# Supplementary Note: Computed Mutations in a Minibinder Against a Symploca Cupin Domain-Containing Protein

The target was a cupin domain-containing protein from unclassified Symploca.

Target sequence: MNPDSRIVESDTLNWETWLPEQQTDRGNVFWKTIISSDRTVSQDLTLGLAVIPPGEALHPHQHDQSEVYYILEGTGVMFLGKNEHAVKTGTAIYMPGNALHSLKNTGSKPLQFLYVFATDSFADITYRFNSQAQSNS

Starting binder sequence: SSEEERLEELLRRLTRLVKSGENVEEARSVFRELLREFGPQNSAIINLVPELSIDKSLSEPSRQIYYEIFELFKEAKAGDKKFRLKINNN

Predicted structure:
């Protein structure tokens, strides 16, 4: 437990990424977990910072919890269900629970965004990626 | 340990080369050595990659060198199992 974890300087945190075996299904994304009850003195909300490199994506997925993204830098395309939306610095996106969504970096600079879940901890979240669809052919 | 000192030395060299905005081939060579010796899942390498990407102080030439480094990182992560086997079988 971190006794002073209510105020967090994200530049002191380590970047994380998917395991190598998950990369194909999930995409090439880095993140920092900033506020999450398993790491900070907090409840009801999480906060993370993510980076999607140029030409990369967070692949289509869904989870029970509602989520918000806020784009800090870069440009891309957000897919929310069947709908596609251009995003840029200052774009906010709300995903209701179980909404299928993905985010692709279509620019030449890193796509950097905050993400927030309405739950105590990122550990509460089961990510369901659609790229694991079984082949019936 | 000497392994930690070697890692720190290579990371410092890579950072200097990227920030210089010059000599992309030397930067690529140093990063290949980092990947060969420590692997793409090394926590310090994973940390450096996105940290450089968001560094607002990078000039445009430095950003171009960074993108070359990132392509090597992506390639190594895609072949991680084979890459680790090659290192272990030296």
């Amino acid at each position: 437990m971190n006794p002073d974890s209510r105020i967090v300087e994200s530049d002191t945190l380590n970047w994380e990424t998917w395991l190598p075996e998950q990369q194909t299904d999930r995409g090439n994304v880095f993140w920092k977990t900033i506020i999450s009850s398993d790491r900070t003195v907090s409840q009801d909300l999480t906060l993370g910072l993510a980076v999607i490199p140029p030409g990369e994506a967070l692949h289509p997925h869904q989870h029970d919890q509602s989520e918000v993204y806020y784009i800090l830098e870069g440009t891309g395309v957000m897919f929310l269900g069947k709908n596609e939306h251009a995003v840029k610095t200052g774009t906010a996106i709300y995903m209701p629970g179980n909404a299928l969504h993905s985010l692709k970096n279509t620019g030449s600079k890193p796509l950097q965004f905050l993400y927030v879940f309405a739950t105590d901890s990122f550990a509460d979240i089961t990510y369901r990626f659609n790229s694991q669809a079984q082949s019936n052919s | 340990s000497s392994e930690e000192e070697r890692l720190e030395e290579l990371l410092r060299r890579l950072t200097r080369l990227v920030k210089s905005g010059e000599n992309v081939e030397e930067a690529r060579s140093v990063f290949r050595e980092l990947l060969r010796e420590f692997g793409p899942q090394n926590s310090a390498i994973i940390n450096l990659v996105p940290e450089l990407s968001i560094d607002k102080s990078l000039s445009e030439p430095s950003r171009q060198i960074y993108y070359e480094i990132f392509e090597l990182f992506k390639e190594a992560k895609a072949g991680d199992k084979k890459f680790r086997l090659k290192i272990n079988n030296n």

All structures and all effects on binding given here were computed by a predictive model; none was measured in a laboratory.

## Trial 1: P50K and Y67E

The first trial changed two binder residues at once, Pro50 in helix 3 and Tyr67 in helix 4. The double variant showed much poorer predicted binding. In the parent, here the starting design, Pro50 packed against target Trp15 and Phe30, while Tyr67 packed against target Pro54 and hydrogen-bonded to the backbone of Ser108. Neither replacement was placed with confidence, so their new contacts are unknown. A plausible reason is that both mutations put a charge where an uncharged ring had met a largely apolar surface, but the trial cannot divide the loss between them. The parent was kept.

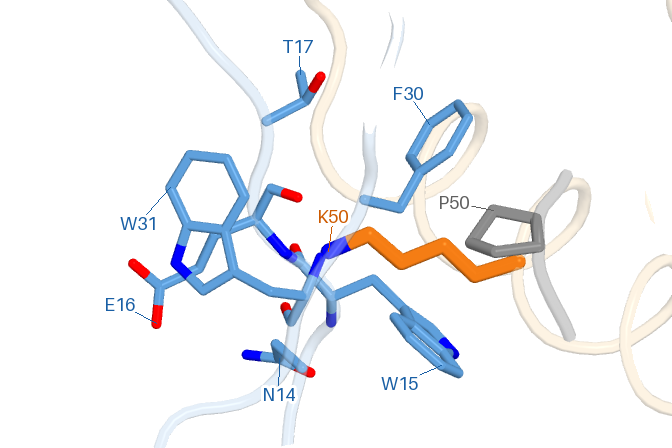
Close-up of P50K, laid onto the earlier design's pose, with the old side chain in gray, the new one in orange and target residues including Trp15 and Phe30 in blue. The close-ups each come from a single predicted structure, whose polar contacts are dashed; only those that persist from model to model count as bonds in the text.

## Trial 2: Q41Y and S53F

Gln41, in the loop before helix 3, became tyrosine, and Ser53, in helix 3, became phenylalanine. After Q41Y and S53F, the binder was predicted to bind about as before. Tyr41 kept the packing on target Pro20 that Gln41 had made. Ser53 had only grazed target Val51 and Pro110, whereas Phe53 packed against both and also against target Pro53 and Pro54. Elsewhere, binder Ile46 lost its contact with target Phe30. That loss may have offset the apolar contact gained by Phe53. Neither mutation was carried forward.

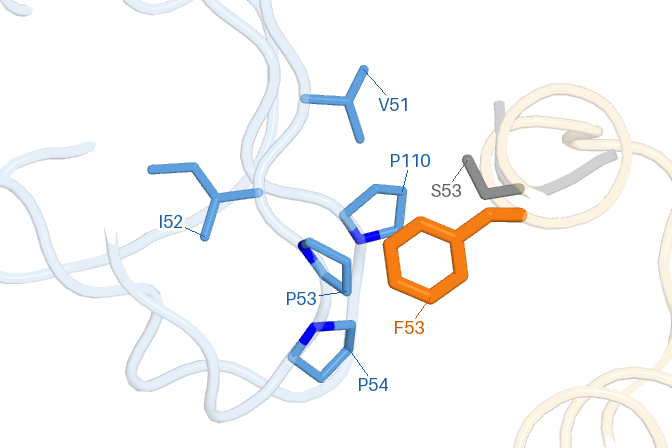
Close-up of S53F, with target residues Val51, Pro53, Pro54 and Pro110 among those drawn.

## Trial 3: F73A

Phe73, in helix 4 of the binder, was shortened to alanine. Judged against the parent, the F73A variant's predicted hold on the target was looser. Phe73 had packed against target Phe30, one aromatic ring against another. Ala73 was not placed confidently, but its single methyl group is too small to replace a ring, which probably accounts for the loss. The parent stayed as it was, with Phe73.

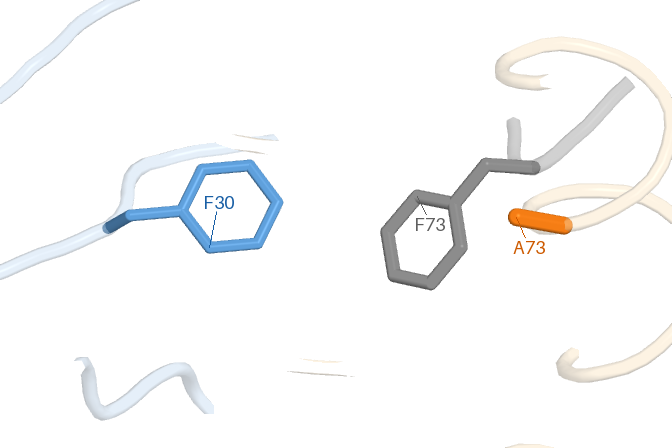
Close-up of F73A, with target residue Phe30 drawn.

## Trial 4: F73Y

The same position was changed again, this time to tyrosine, which keeps the ring and adds a hydroxyl group. Relative to the parent, F73Y was predicted to favor complex formation with the target. Tyr73 still packed against target Phe30, in keeping with a need for an aromatic side chain here. The hydroxyl made no new recorded contact, and binder Glu51 lost its salt bridge with target Lys32, so the contacts do not explain the improvement. F73Y was carried forward, and the design with Tyr73 became the parent.

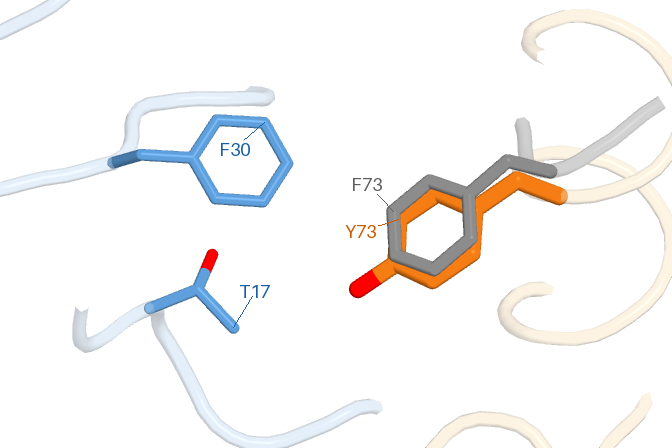
Close-up of F73Y, with target residues Thr17 and Phe30 drawn.

## Trial 5: Q41R

Gln41, in the loop, was replaced by arginine. The Q41R variant showed essentially unchanged predicted binding. Arg41 kept the packing on target Pro20 and added a salt bridge with target Glu21, an attraction between opposite charges. The cost of drawing charged groups out of water may have cancelled that gain. The parent kept Gln41.

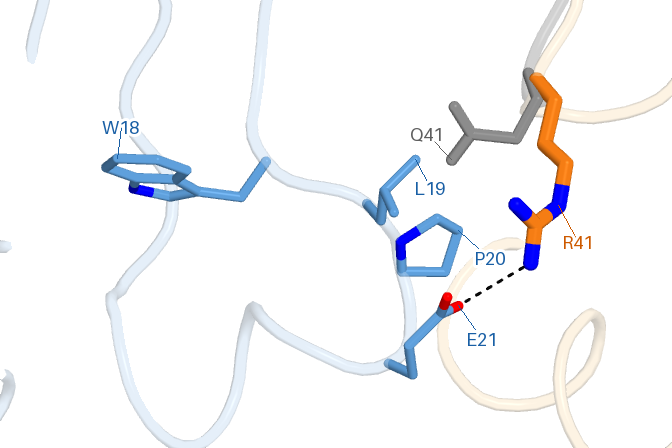
Close-up of Q41R, with target residues Pro20 and Glu21 among those drawn.

## Trial 6: K77V

Lys77, one turn along helix 4 from Tyr73, became valine. After K77V, the binder was predicted to bind tighter. Lys77 had hydrogen-bonded to target Gln23 and Asn28 and packed against Gln23. Val77 gave up those hydrogen bonds but kept the packing on Gln23 and added packing on target Pro20. Binder Tyr73 also gained a hydrogen bond to Gln23, and binder Ile46 now touched target Glu16. An apolar side chain probably suits the edge of Pro20 better than a charged one. K77V joined F73Y in the parent.

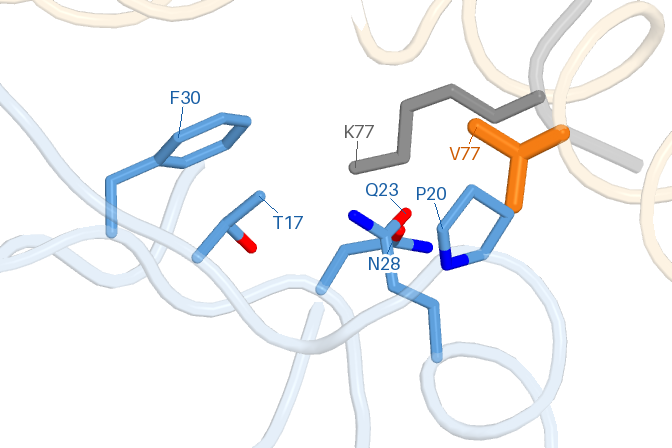
Close-up of K77V, with target residues Pro20, Gln23 and Asn28 among those drawn.

## Trial 7: V49K

Val49, in helix 3, was changed to lysine. Judged against the parent, the V49K variant's predicted hold on the target was far looser. Val49 had packed against target Phe30, and the model gave Lys49 no reliable placement. The likely reason is that a positive charge was introduced beside an apolar ring in place of a small apolar side chain. The parent kept Val49.

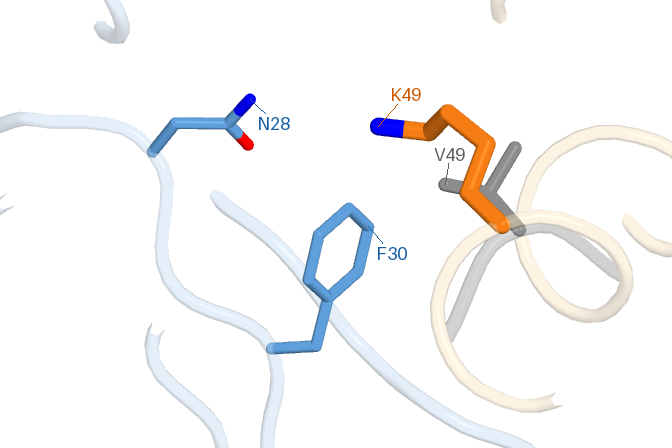
Close-up of V49K, with target residues Asn28 and Phe30 drawn.

## Trial 8: E51D

Glu51, in helix 3, became aspartate, which has the same charge on a shorter side chain. Relative to the parent, E51D was predicted to disfavor complex formation with the target. Asp51 preserved the hydrogen bond to target Trp15 that Glu51 had made. The only recorded loss was elsewhere, where binder Ile46 no longer packed against target Glu16. These contacts give little reason for the weaker prediction. Glu51 was retained.

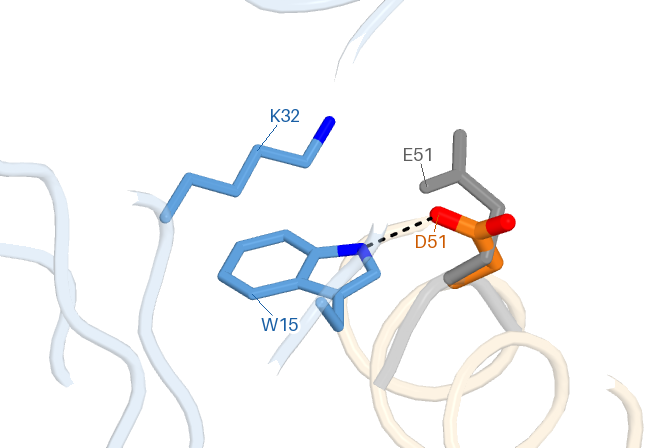
Close-up of E51D, with target residues Trp15 and Lys32 drawn.

## Trial 9: N47F and Y73M

This trial paired a change in helix 3, Asn47 to phenylalanine, with one in helix 4, Tyr73 to methionine. The double variant showed much poorer predicted binding. Asn47 had packed against target Asn14, hydrogen-bonded to it, and hydrogen-bonded to the backbone of Trp15. Tyr73 had packed against target Phe30 and hydrogen-bonded to Gln23. Neither new side chain had a confident position. Phenylalanine and methionine cannot make side-chain hydrogen bonds of these kinds, which may explain part of the loss, though the two mutations were not separated. Both were dropped.

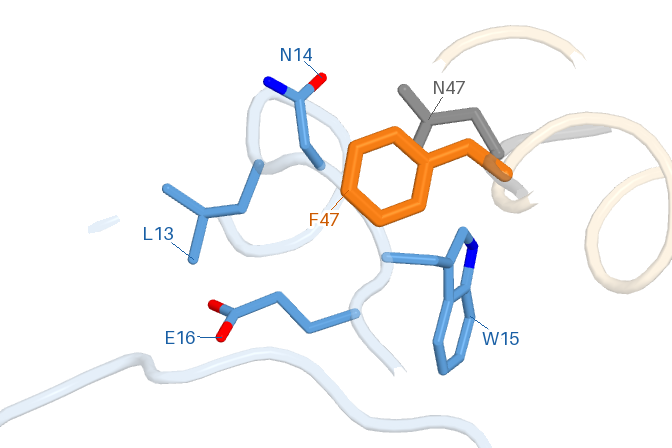
Close-up of N47F, laid onto the earlier design's pose, with target residues Asn14 and Trp15 among those drawn.

## Trial 10: F70H

Phe70, in helix 4, was replaced by histidine. After F70H, the binder was predicted to bind much more loosely. Phe70 had packed against target Asn28, Phe30, Pro53 and Glu56. His70 kept the contacts with Pro53 and Glu56 and formed a hydrogen bond to Asn28, but lost Phe30. Nearby, binder Tyr73 lost its hydrogen bond to Gln23, and binder Lys74 its packing on Asn28. The more polar histidine ring was probably a poor substitute for phenylalanine beside Phe30. The parent kept Phe70.

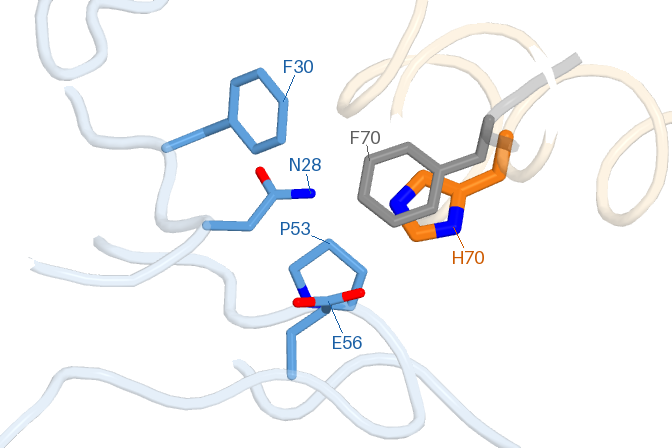
Close-up of F70H, with target residues Asn28, Phe30, Pro53 and Glu56 drawn.

## Trial 11: N47F and F70L

Asn47 was again changed to phenylalanine, now together with Phe70 to leucine. Judged against the parent, the double variant's predicted hold on the target was far looser. The parent's Asn47 hydrogen bonds to Asn14 and to the Trp15 backbone were at stake, as was the broad packing of Phe70 around Phe30. Neither Phe47 nor Leu70 was confidently placed. Leucine is apolar but lacks an aromatic ring, and phenylalanine lacks asparagine's polar group; either change could have contributed. Neither was kept.

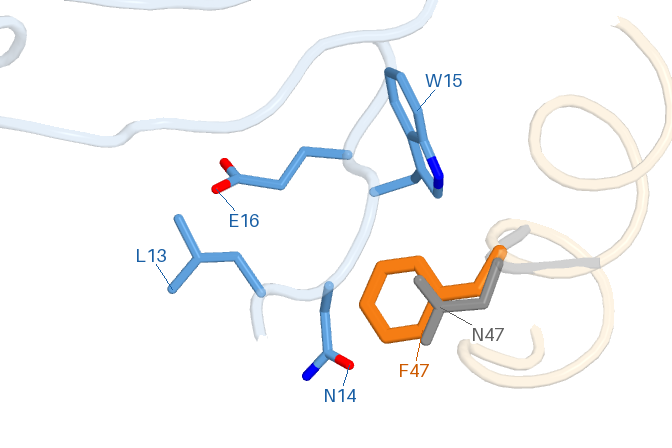
Close-up of N47F, laid onto the earlier design's pose, with target residues Asn14 and Trp15 among those drawn.

## Trial 12: P50I and D80E

Pro50, in helix 3, became isoleucine, and Asp80, in helix 4, became glutamate. Relative to the parent, the pair was predicted to favor complex formation with the target. Ile50 kept the packing on target Trp15 and Phe30 and reached Val51 as well, whereas Glu80 touched Pro20 less than Asp80 had. Binder Ile46 gained Trp15 but lost Glu16 and Thr17, and Val49 lost Phe30. The added apolar contact of Ile50 is a plausible source of the gain, though D80E was not tested alone. Both mutations entered the parent.

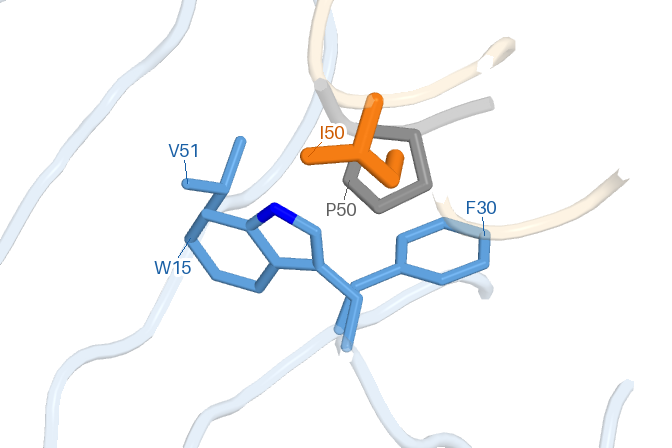
Close-up of P50I, with target residues Trp15, Phe30 and Val51 drawn.

## Trial 13: Y66W

Tyr66, in helix 4, was changed to tryptophan. The Y66W variant showed better predicted binding. Tyr66 had made no steady contact with the target, and Trp66 only brushed target Pro53. Other binder residues gained more: Glu51 packed against Trp15 and regained its salt bridge with Lys32, and Tyr67 packed against Pro54. Why a change at position 66 should accompany these gains is not clear from the contacts. Y66W was carried forward.

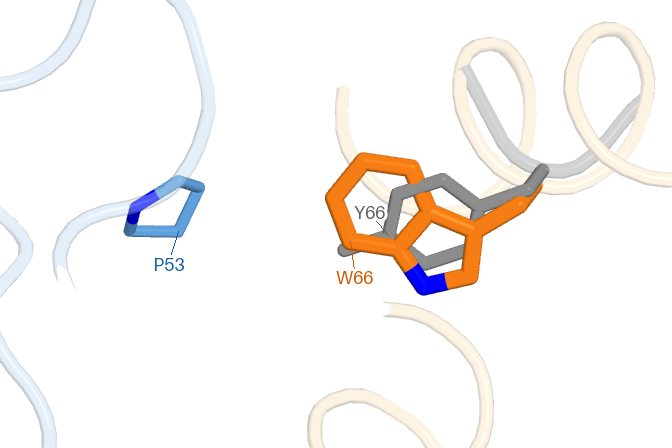
Close-up of Y66W, with target residue Pro53 drawn.

## Trial 14: I45V

Ile45, in helix 3, was trimmed to valine. After I45V, the binder was predicted to bind about as before. Neither side chain made a steady contact with the target, and the only recorded change was that binder Glu80 lost its packing on target Pro20. A small change between two apolar side chains away from the interface would be expected to matter little. The parent kept Ile45.

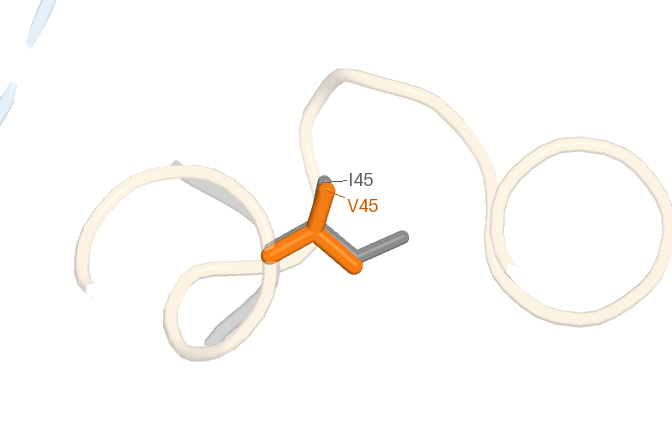
Close-up of I45V, with no target residue close enough to be drawn.

## Trial 15: N47H, I54M, R63E and Y67I

Four binder residues changed together: Asn47 and Ile54 in helix 3, and Arg63 and Tyr67 in helix 4. Judged against the parent, the combined variant's predicted hold on the target was far looser. His47 packed against Trp15 but lost the hydrogen bonds of Asn47. Met54 kept Pro110 and Gln112 and gained Trp15, but lost Val51. Glu63 formed a new salt bridge with target Lys109, while Ile67 lost both the packing on Pro54 and the hydrogen bond to the Ser108 backbone. The lost polar contacts at 47 and 67 may have outweighed the new salt bridge, but no single mutation can be blamed. None was kept.

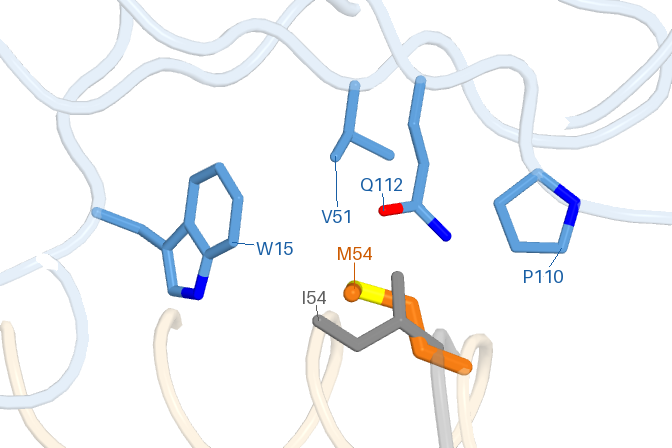
Close-up of I54M, with target residues Trp15, Val51, Pro110 and Gln112 drawn.

## Trial 16: Q41D, E51D, S53A and K81G

Four more changes came together: Gln41 to aspartate in the loop, Glu51 to aspartate and Ser53 to alanine in helix 3, and Lys81 to glycine in helix 4. Relative to the parent, the set was predicted to favor complex formation with the target. Asp41 still packed against Pro20. Asp51 kept the hydrogen bond to Trp15 but lost the packing there and the salt bridge with Lys32. Ala53 barely met Pro110, and Gly81 gave up a salt bridge with target Asp25. Binder Val77 regained Pro20 and Leu85 reached Glu21, while Phe70 lost Asn28 and Tyr73 lost Gln23. With so many contacts lost, the gain is not explained, nor can it be assigned to one mutation. All four were carried forward.

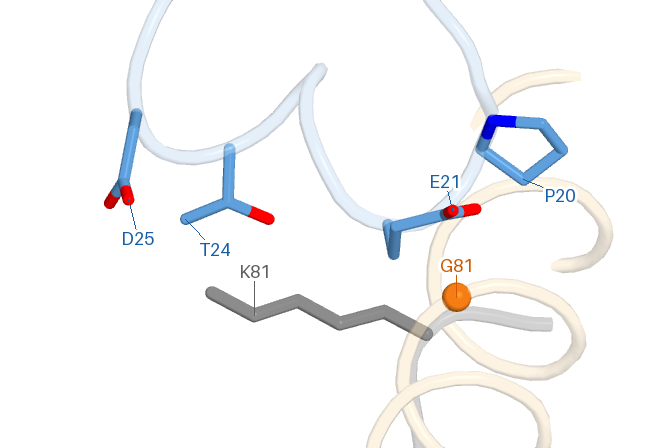
Close-up of K81G, with target residues Pro20, Glu21, Thr24 and Asp25 drawn.

## Final design

The design from trial 16 was the overall best, and its predicted binding was far better than that of the starting design. It combined Q41D, P50I, E51D, S53A, Y66W, F73Y, K77V, D80E and K81G.

Final binder sequence: SSEEERLEELLRRLTRLVKSGENVEEARSVFRELLREFGPDNSAIINLVIDLAIDKSLSEPSRQIWYEIFELYKEAVAGEGKFRLKINNN

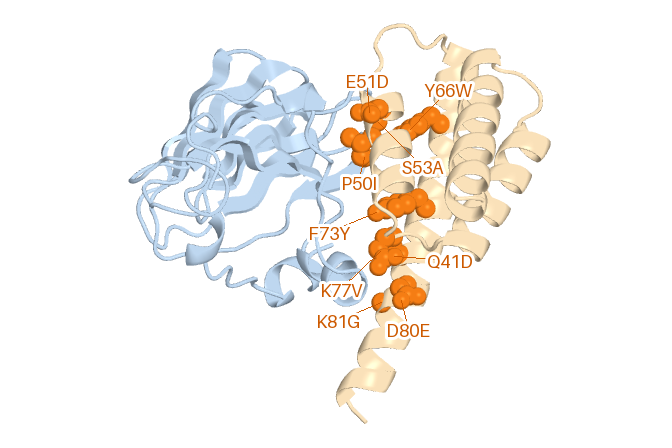
The whole final complex, with the target in pale blue, the binder in pale orange and the side chains that differ from the start as orange spheres.

## What this target wants from a binder

The predictions favor an apolar, partly aromatic binder surface around target Phe30, Trp15 and Val51. Position 70 favored phenylalanine: histidine alone was much worse, and leucine failed to hold up in a pair. Position 73 favored an aromatic ring, with tyrosine ahead of phenylalanine and alanine worse than either. Isoleucine at 50 and valine at 49 fit the same pattern, and lysine at 49 was strongly disfavored. Valine at 77 was favored over lysine beside Pro20 and Gln23.

Polar groups also seem to matter at particular points. Every variant that replaced Asn47 or Tyr67, with their hydrogen bonds to Asn14, the Trp15 backbone and the Ser108 backbone, was predicted to be much worse. Those changes always came with others, so keeping both residues is prudent rather than proven. The salt bridges from binder Lys56 to target Glu73 and from binder Lys74 to target Glu56 persisted in the final design, but neither lysine was varied.

Position 41 appeared tolerant. Position 51 remains unsettled, since aspartate was worse alone yet present in the final improvement. The clearest things to avoid are a charge facing Phe30 and the loss of an aromatic ring at 70 or 73. A new contact, even a salt bridge, did not reliably improve the prediction.